Fitting an antibody to a type III secretion chaperone

This site on a type III secretion system chaperone from Pseudomonadota posed a problem of mixed chemistry. Its mostly helical surface set leucine, methionine and phenylalanine among acidic and basic side chains, so a binder had to cover greasy patches without stranding the charges beside them.

The target sequence: MNSPITAHPALRDFMARRGIAADALRNGRLTLTIDGKYRVHLLPAPDGRLALQAKVMTLPGEEGSHVAGQAIERLLNLGAGMLREHASTLCFETKGQVLQLQQSLASDISGELLDAEVAEFTNALDFWARTGKSL

The starting antibody Fv: VH: EVKLEESGGGLVQPGGSMKLSCVASGINFEFYLMSWVRQSPEKGLEWVAEIDVKLLNSATHYAASVKGRFTISRDDSKSSVYLQMNNLRPEDTGIYYCTTILGPSIKEYYWGQGTSLTVSS VL: DIVLTQSPASLAVSLGQRATISCRASESLINKPNAYLNWFQQRPGQPPKLLIYATAKLASGVPARFSGSGSGTDFSLNIHPMEEDDTAMYFCQQRSINSWTFGGGTKLEIK

Modelled complex:
Amino acid sequence: MNSPITAHPALRDFMARRGIAADALRNGRLTLTIDGKYRVHLLPAPDGRLALQAKVMTLPGEEGSHVAGQAIERLLNLGAGMLREHASTLCFETKGQVLQLQQSLASDISGELLDAEVAEFTNALDFWARTGKSL
Amino acid sequence: EVKLEESGGGLVQPGGSMKLSCVASGINFEFYLMSWVRQSPEKGLEWVAEIDVKLLNSATHYAASVKGRFTISRDDSKSSVYLQMNNLRPEDTGIYYCTTILGPSIKEYYWGQGTSLTVSS
Amino acid sequence: DIVLTQSPASLAVSLGQRATISCRASESLINKPNAYLNWFQQRPGQPPKLLIYATAKLASGVPARFSGSGSGTDFSLNIHPMEEDDTAMYFCQQRSINSWTFGGGTKLEIK
């Protein structure tokens, strides 16, 4: 059974330390704006877990186009080559042609570890966003 | 086993030039950002320069104290990073470490043993 | 640029006791992407070794007697219990996009 995201102890601590009110949630998720340019989402996941999600880029062309397929394949191949070394995963959403970064968090994560995971995820997001622009 | 091995240090007069090299093994070099950090008794640890992965066009970044005098470069076919140092000053004296981080990671820091540079008249 | 100020510069701690090293950032690290507060250990004659990354996460192979904490501008490294092998220099470090800053270091030794 999934707990409401606001019931997660680590998230409550995280929000309190940042002065974020409990009513800041939109569509069941908390969105952080990091350095005025990265939008990082915290959302519920199965078994009382939290997940991090962010948009890396919107890919050019229509759904299923050869151009979008080549860009996706290139980025996913780079991500696979790095899999052993980081916790986040690139995922492609075909509706809207969006490449996303995702990371699942342990259900028993502490507030300080949540801070650390957000920082680590944002570093990875910055890397992938810059890499996508260079393709 | 990851190994970084620096070379090319030594004694040089003020205004002189020196080129440092660092060879990496045990990593997939093309995915790693490469950096130089120096250490002296007066300033402690001081970041010098960084070069991004080839996919980020091997973009370079420099500490203000060395900008315009130092050039970092990489050769992925040789798993190597270089630091060309021109117009050297006594304050550039120190131990120069080659360091590396996997591009998307914040936890994987590898360091070489360092190579000594002395800038003295 | 962020300036990191460590205190104390030197610290002597008895075996089995707690050592605490402080690091203060010149501006808050909250909501800064890639602005990580890390801790490095440097034993005599060796290069620095990562102990703690992202304020509180243990690096691979680092024993649980090391811990990091802090938020905003104030951060600390704790070692408990203090052991003989912990005699070293300790540095805090932040890494933001395309920039690194180190604290001045703290010499830790057995009392």

All structures and binding outcomes here were computed, and none was measured experimentally. H: and L: mark the antibody's heavy and light chains, and unprefixed residues belong to the target. Numbering is sequential along each chain. Each mutant was compared with the baseline, the best design up to that point.

The first mutant combined H:L102Q in CDR-H3 with L:Y53F in the framework. H:Leu102 had rested against Glu85, and L:Tyr53 had grazed Glu120. Computed binding stayed about level, and neither change was kept. The glutamine reached Met82 as well as Glu85, and the phenylalanine lay against Glu120, suggesting that the tyrosine hydroxyl was dispensable.

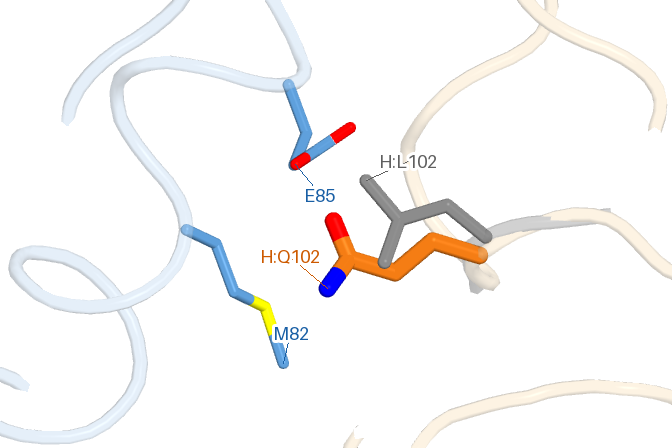
H:L102Q beside Met82 and Glu85, with the old side chain in gray, the new one in orange and target residues in blue. Here and below, any dashes link polar atoms that lie close in one sampled model; a bond that most other predictions lack is treated as absent in the text.

Next came H:G103S and L:A54H. H:Gly103 had brushed Asn123 and Phe127, while L:Ala54 in CDR-L2 had sat against Ala116. This mutant was predicted to bind far worse and was dropped. It could not be placed reliably on the target. A bulky histidine may have crowded the helix at Ala116, but the two changes were not tested separately.

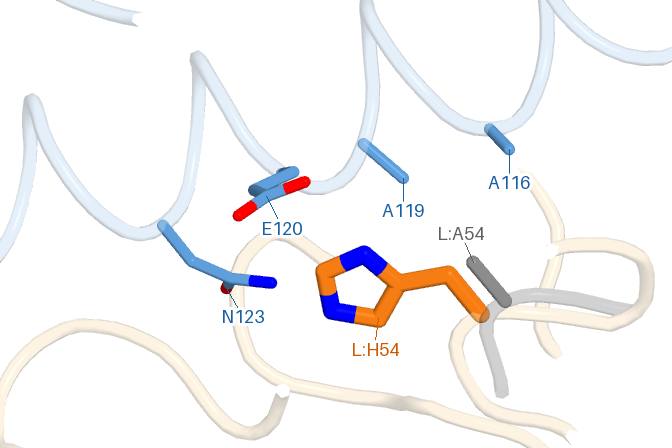
L:A54H near Ala116, Ala119, Glu120 and Asn123.

H:P104N was paired with L:N34H. H:Pro104 had nestled among Met82, His86, Ala124 and Phe127, with a backbone hydrogen bond to Asn123. L:Asn34 in CDR-L1 had touched Asn123 and bonded to its backbone. The pair underperformed in silico and was discarded. The histidine found a hydrogen bond to Asp35, but the asparagine retained only Phe127. Its polar amide may have suited this largely nonpolar patch poorly, although either change could have been responsible.

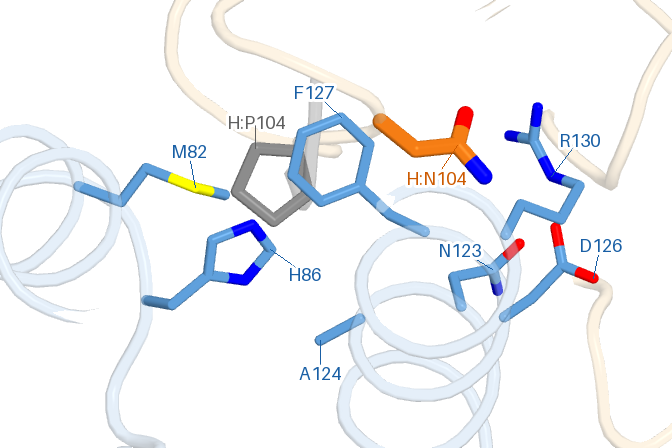
H:P104N near Met82, His86, Asn123, Ala124 and Phe127.

H:G103Q and L:I97V replaced the glycine near Asn123 and Phe127 and a CDR-L3 isoleucine that had skimmed Asp126. The changes were computed to be neutral, leaving the baseline in place. The glutamine leaned on Phe127, the valine made no lasting contact, and L:Asn34 shifted its hydrogen bond to Asp126. Position H:103 apparently had room for a flexible side chain.

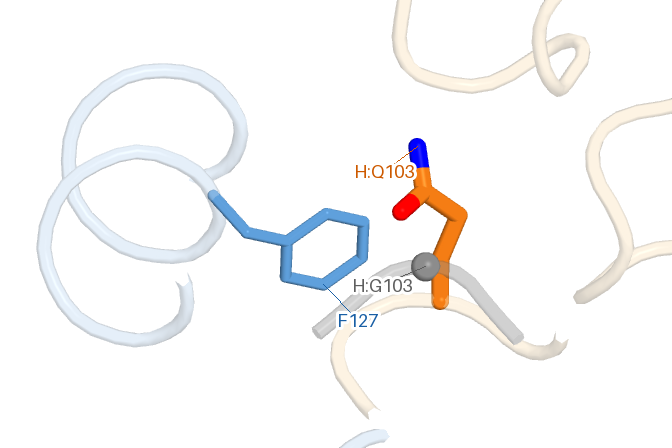
H:G103Q beside Phe127.

Another mutant introduced two glycines, L:N31G and L:I97G, where the old residues had only grazed Arg18 and Asp126, respectively. It was predicted to bind about as well and was set aside. L:Gly31 lightly touched Ile34 and Asp35, while L:Gly97 had no stable partner. Neither lost side chain seemed to have contributed much.

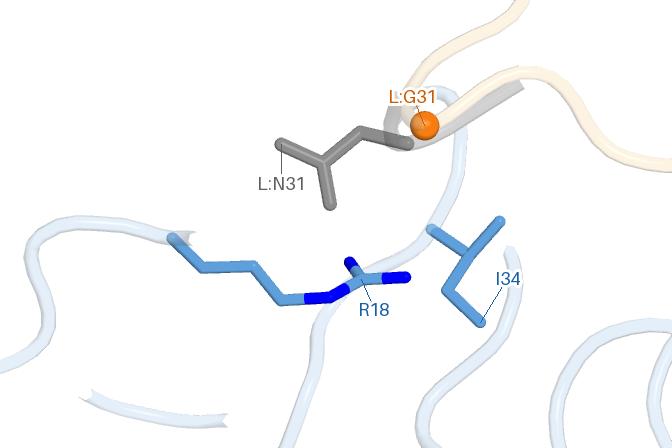
L:N31G near Arg18 and Ile34.

H:G103F and H:S105G altered both neighbors of H:Pro104. The glycine had lain at the edge of Asn123 and Phe127, and the serine near Glu85 and Asn123. Computed binding went down, and the mutant was dropped. No dependable binding geometry emerged. A rigid ring at H:103 or added flexibility at H:105 could have disturbed the loop.

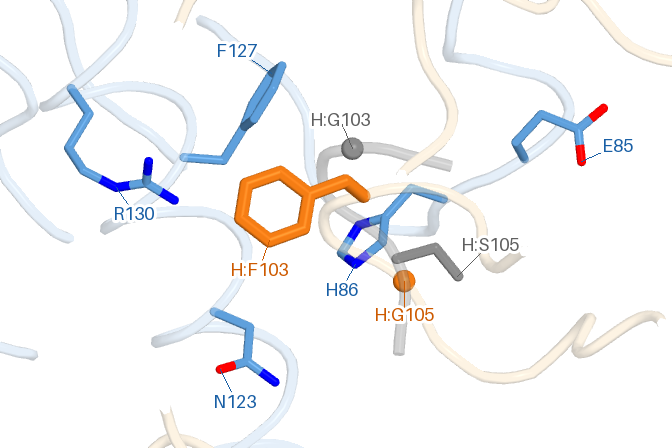
H:G103F and H:S105G near Glu85, His86, Asn123, Phe127 and Arg130.

L:N31G returned alongside L:P33V in CDR-L1. L:Asn31 had brushed Arg18, and L:Pro33 had rested on Ile34 and Asp35. This mutant outperformed the baseline in silico, and both changes were carried forward. The valine kept the proline's partners and added Tyr38, Thr122 and Asp126. Both new residues hydrogen-bonded to Asp35 through their backbones, although L:Asn34 lost its hold on Asn123. Removing proline frees a backbone NH, which may have helped the loop settle against the target. Since L:N31G had brought no gain earlier, the valine probably mattered, alone or with the glycine.

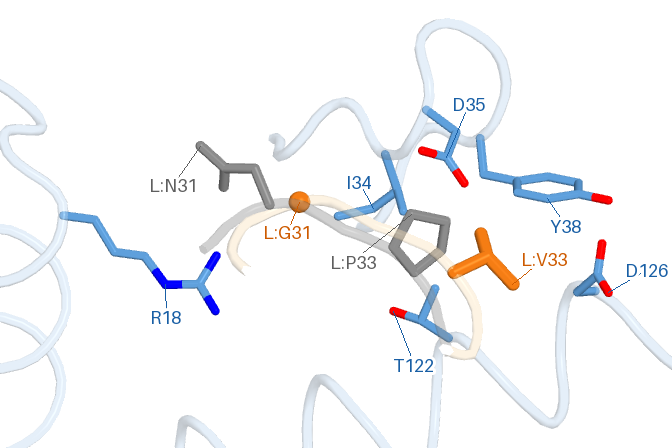
L:P33V and L:N31G near Arg18, Ile34, Asp35, Tyr38, Thr122 and Asp126.

H:P104A and H:I106S trimmed CDR-H3, removing the proline from its patch around Met82 and Phe127 and the isoleucine from Glu120 and Asn123. The changes were expected neither to help nor to hurt, and were not retained. The alanine held only Asn123, and the serine lost steady contact. New interactions, including H:Ser105 against His86 and a hydrogen bond from L:Tyr36 to Asn123, may have compensated.

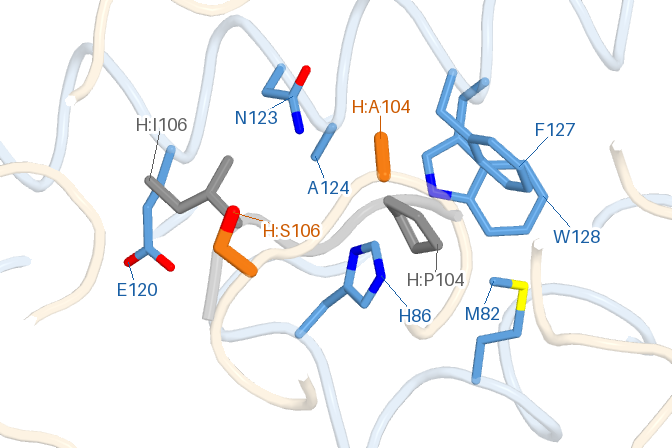
H:P104A and H:I106S near Met82, His86, Glu120, Asn123 and Phe127.

In the following mutant, H:L33Y replaced a CDR-H1 leucine with no consistent target contact, and H:L102H replaced the leucine against Glu85. The pair was computed to be favorable and joined the baseline. The histidine hydrogen-bonded to Glu85, while the tyrosine just reached Phe127 and Arg130. H:Glu108 no longer sat close to the like-charged Glu85, and a backbone bond to Asn123 passed from H:Ser105 to H:Gly103. Giving Glu85 a hydrogen-bond partner plausibly helped, something glutamine had not achieved there, but the tyrosine's share remained unknown.

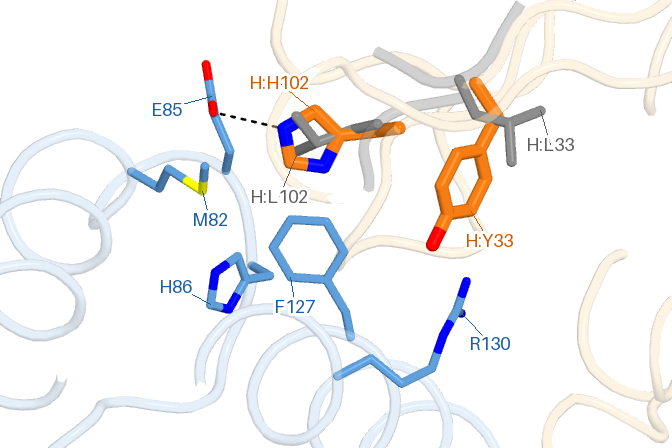
H:L102H and H:L33Y near Met82, Glu85, His86, Phe127 and Arg130.

H:D52E lengthened a CDR-H2 aspartate that had formed a salt bridge with Arg130, and L:A56V enlarged a CDR-L2 alanine with no regular partner. Computed binding went up, so both entered the baseline. The glutamate preserved the bridge, the valine reached Glu112, and nearby L:Lys57 gained Leu113. Broader coverage of that helix or a more comfortable salt bridge could have explained the gain.

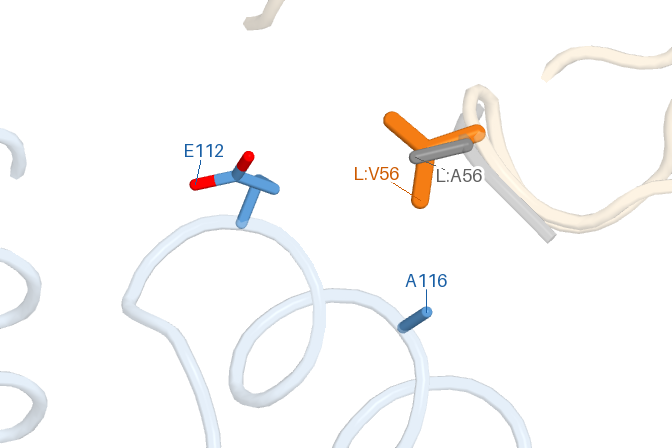
L:A56V beside Glu112 and Ala116.

H:G103A and H:P104H revisited CDR-H3. Both old residues had bonded to Asn123 through their backbones, and the proline had touched Met82, His86 and Phe127. Predicted binding was little changed, and the baseline stood. The alanine met Phe127, while the histidine kept the proline's contacts, added Ala124 and hydrogen-bonded to His86 and Trp128. However, H:His102 lost Glu85, perhaps cancelling those gains.

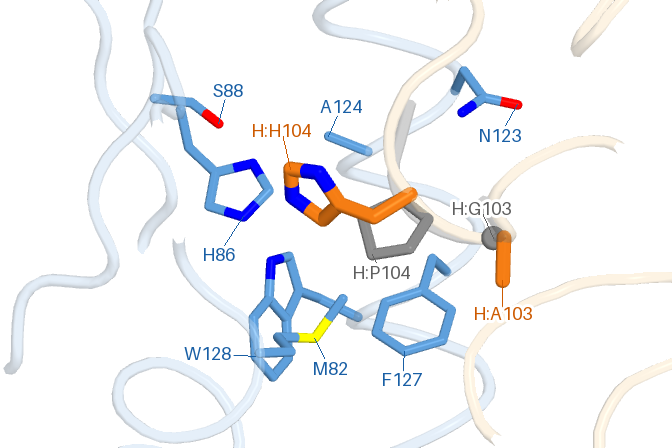
H:P104H and H:G103A near Met82, His86, Asn123, Ala124, Phe127 and Trp128.

L:N34T and L:A54V replaced the asparagine now bonded to Asp126 and the alanine against Ala116. The mutant matched the baseline in silico and was not adopted. The threonine traded the hydrogen bond for contact with Asn123, and the valine touched both Ala116 and Glu120. Modest extra bulk therefore seemed acceptable at L:54.

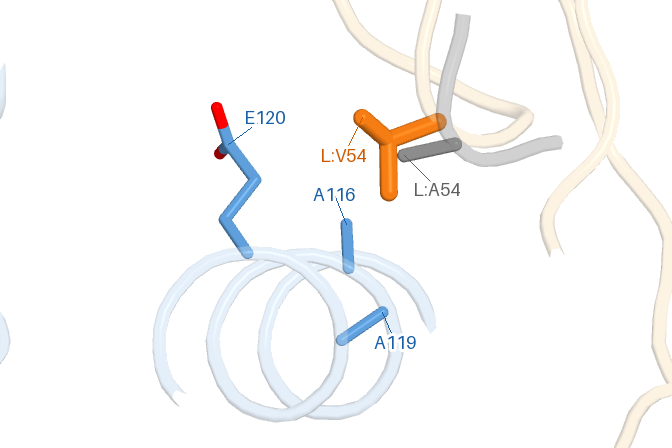
L:A54V beside Ala116, Ala119 and Glu120.

H:L56I altered a CDR-H2 leucine lying across Phe127, Arg130 and Thr131, while L:Y53H replaced the tyrosine bordering Glu120. Computed binding held steady, and neither was kept. The histidine hydrogen-bonded to Glu120, but the isoleucine lost Thr131 and H:Ile106 slipped off Glu120, so the exchange may have been even.

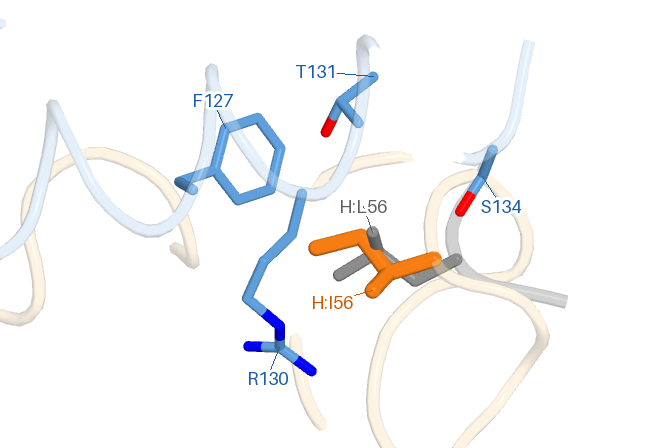
H:L56I near Phe127, Arg130, Thr131 and Ser134.

L:K32R and L:K57R exchanged two lysines for arginines. L:Lys32 had grazed Ile34 and Asp35. L:Lys57 had lain along Leu113 and Ala116, forming salt bridges with Glu117 and Glu120. No real difference in binding was predicted, and the lysines stayed. L:Arg32 remained peripheral, while L:Arg57 kept both bridges but lost Leu113, suggesting that either positive side chain could serve.

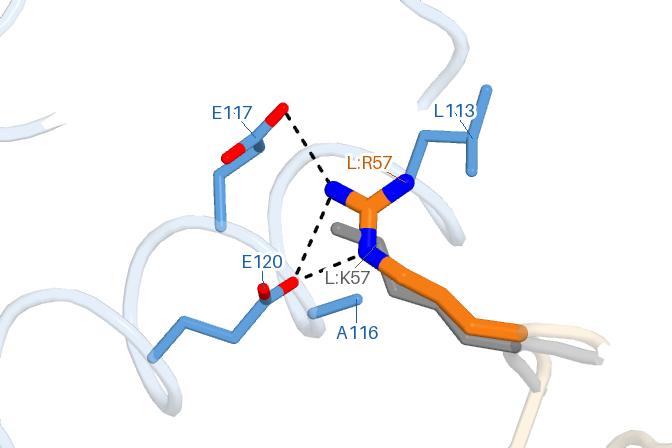
L:K57R beside Leu113, Ala116, Glu117 and Glu120.

H:L55V shortened a CDR-H2 leucine resting on Leu78, and L:N34R replaced the hydrogen-bond partner of Asp126. This pair was computed to be neutral and was left out. The valine exchanged Leu78 for Thr131 and a backbone bond to Ser134. The arginine sat near the like-charged Arg130, and the contacts did not make clear why this was tolerated.

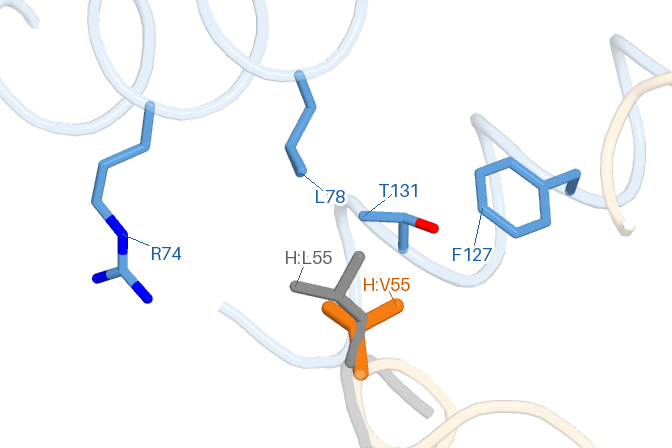
H:L55V near Arg74, Leu78, Phe127 and Thr131.

The best design overall carried H:L33Y, H:D52E, H:L102H, L:N31G, L:P33V and L:A56V. It was predicted to bind far better than the starting antibody, with a confidently modelled interface.

Its sequence: VH: EVKLEESGGGLVQPGGSMKLSCVASGINFEFYYMSWVRQSPEKGLEWVAEIEVKLLNSATHYAASVKGRFTISRDDSKSSVYLQMNNLRPEDTGIYYCTTIHGPSIKEYYWGQGTSLTVSS VL: DIVLTQSPASLAVSLGQRATISCRASESLIGKVNAYLNWFQQRPGQPPKLLIYATVKLASGVPARFSGSGSGTDFSLNIHPMEEDDTAMYFCQQRSINSWTFGGGTKLEIK

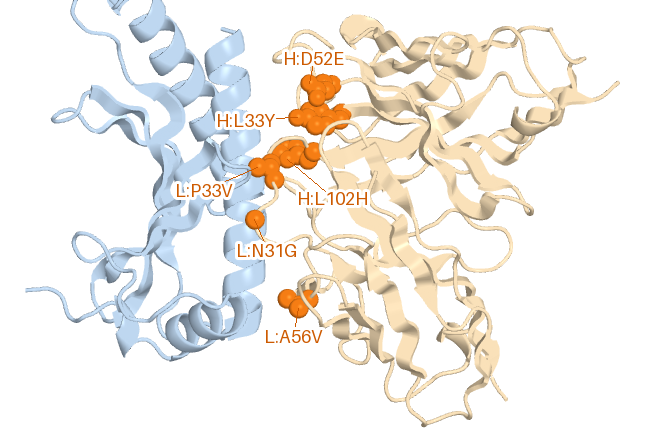
The whole final complex, with the target in pale blue, the binder in pale orange and side chains differing from the start as orange spheres.

The predictions favored nonpolar cover for Leu78, Met82 and Phe127, supplied by H:Phe31, H:Leu55, H:Leu56 and H:Pro104, with polar partners for the surrounding charges. These were an acid at H:52 for Arg130, a histidine at H:102 for Glu85, and lysine or arginine at L:57 for Glu117 and Glu120. They also favored glycine at L:31 together with valine at L:33, both gripping Asp35 through their backbones, and a small hydrophobic side chain at L:56 beside Glu112.

The combinations to avoid, according to the predictions, were serine at H:103 with histidine at L:54, phenylalanine at H:103 with glycine at H:105, and asparagine at H:104 with histidine at L:34. Each altered the CDR-H3 tip facing Asn123 and Phe127, which tolerated other changes but gave no computed gain in any mutant tried there.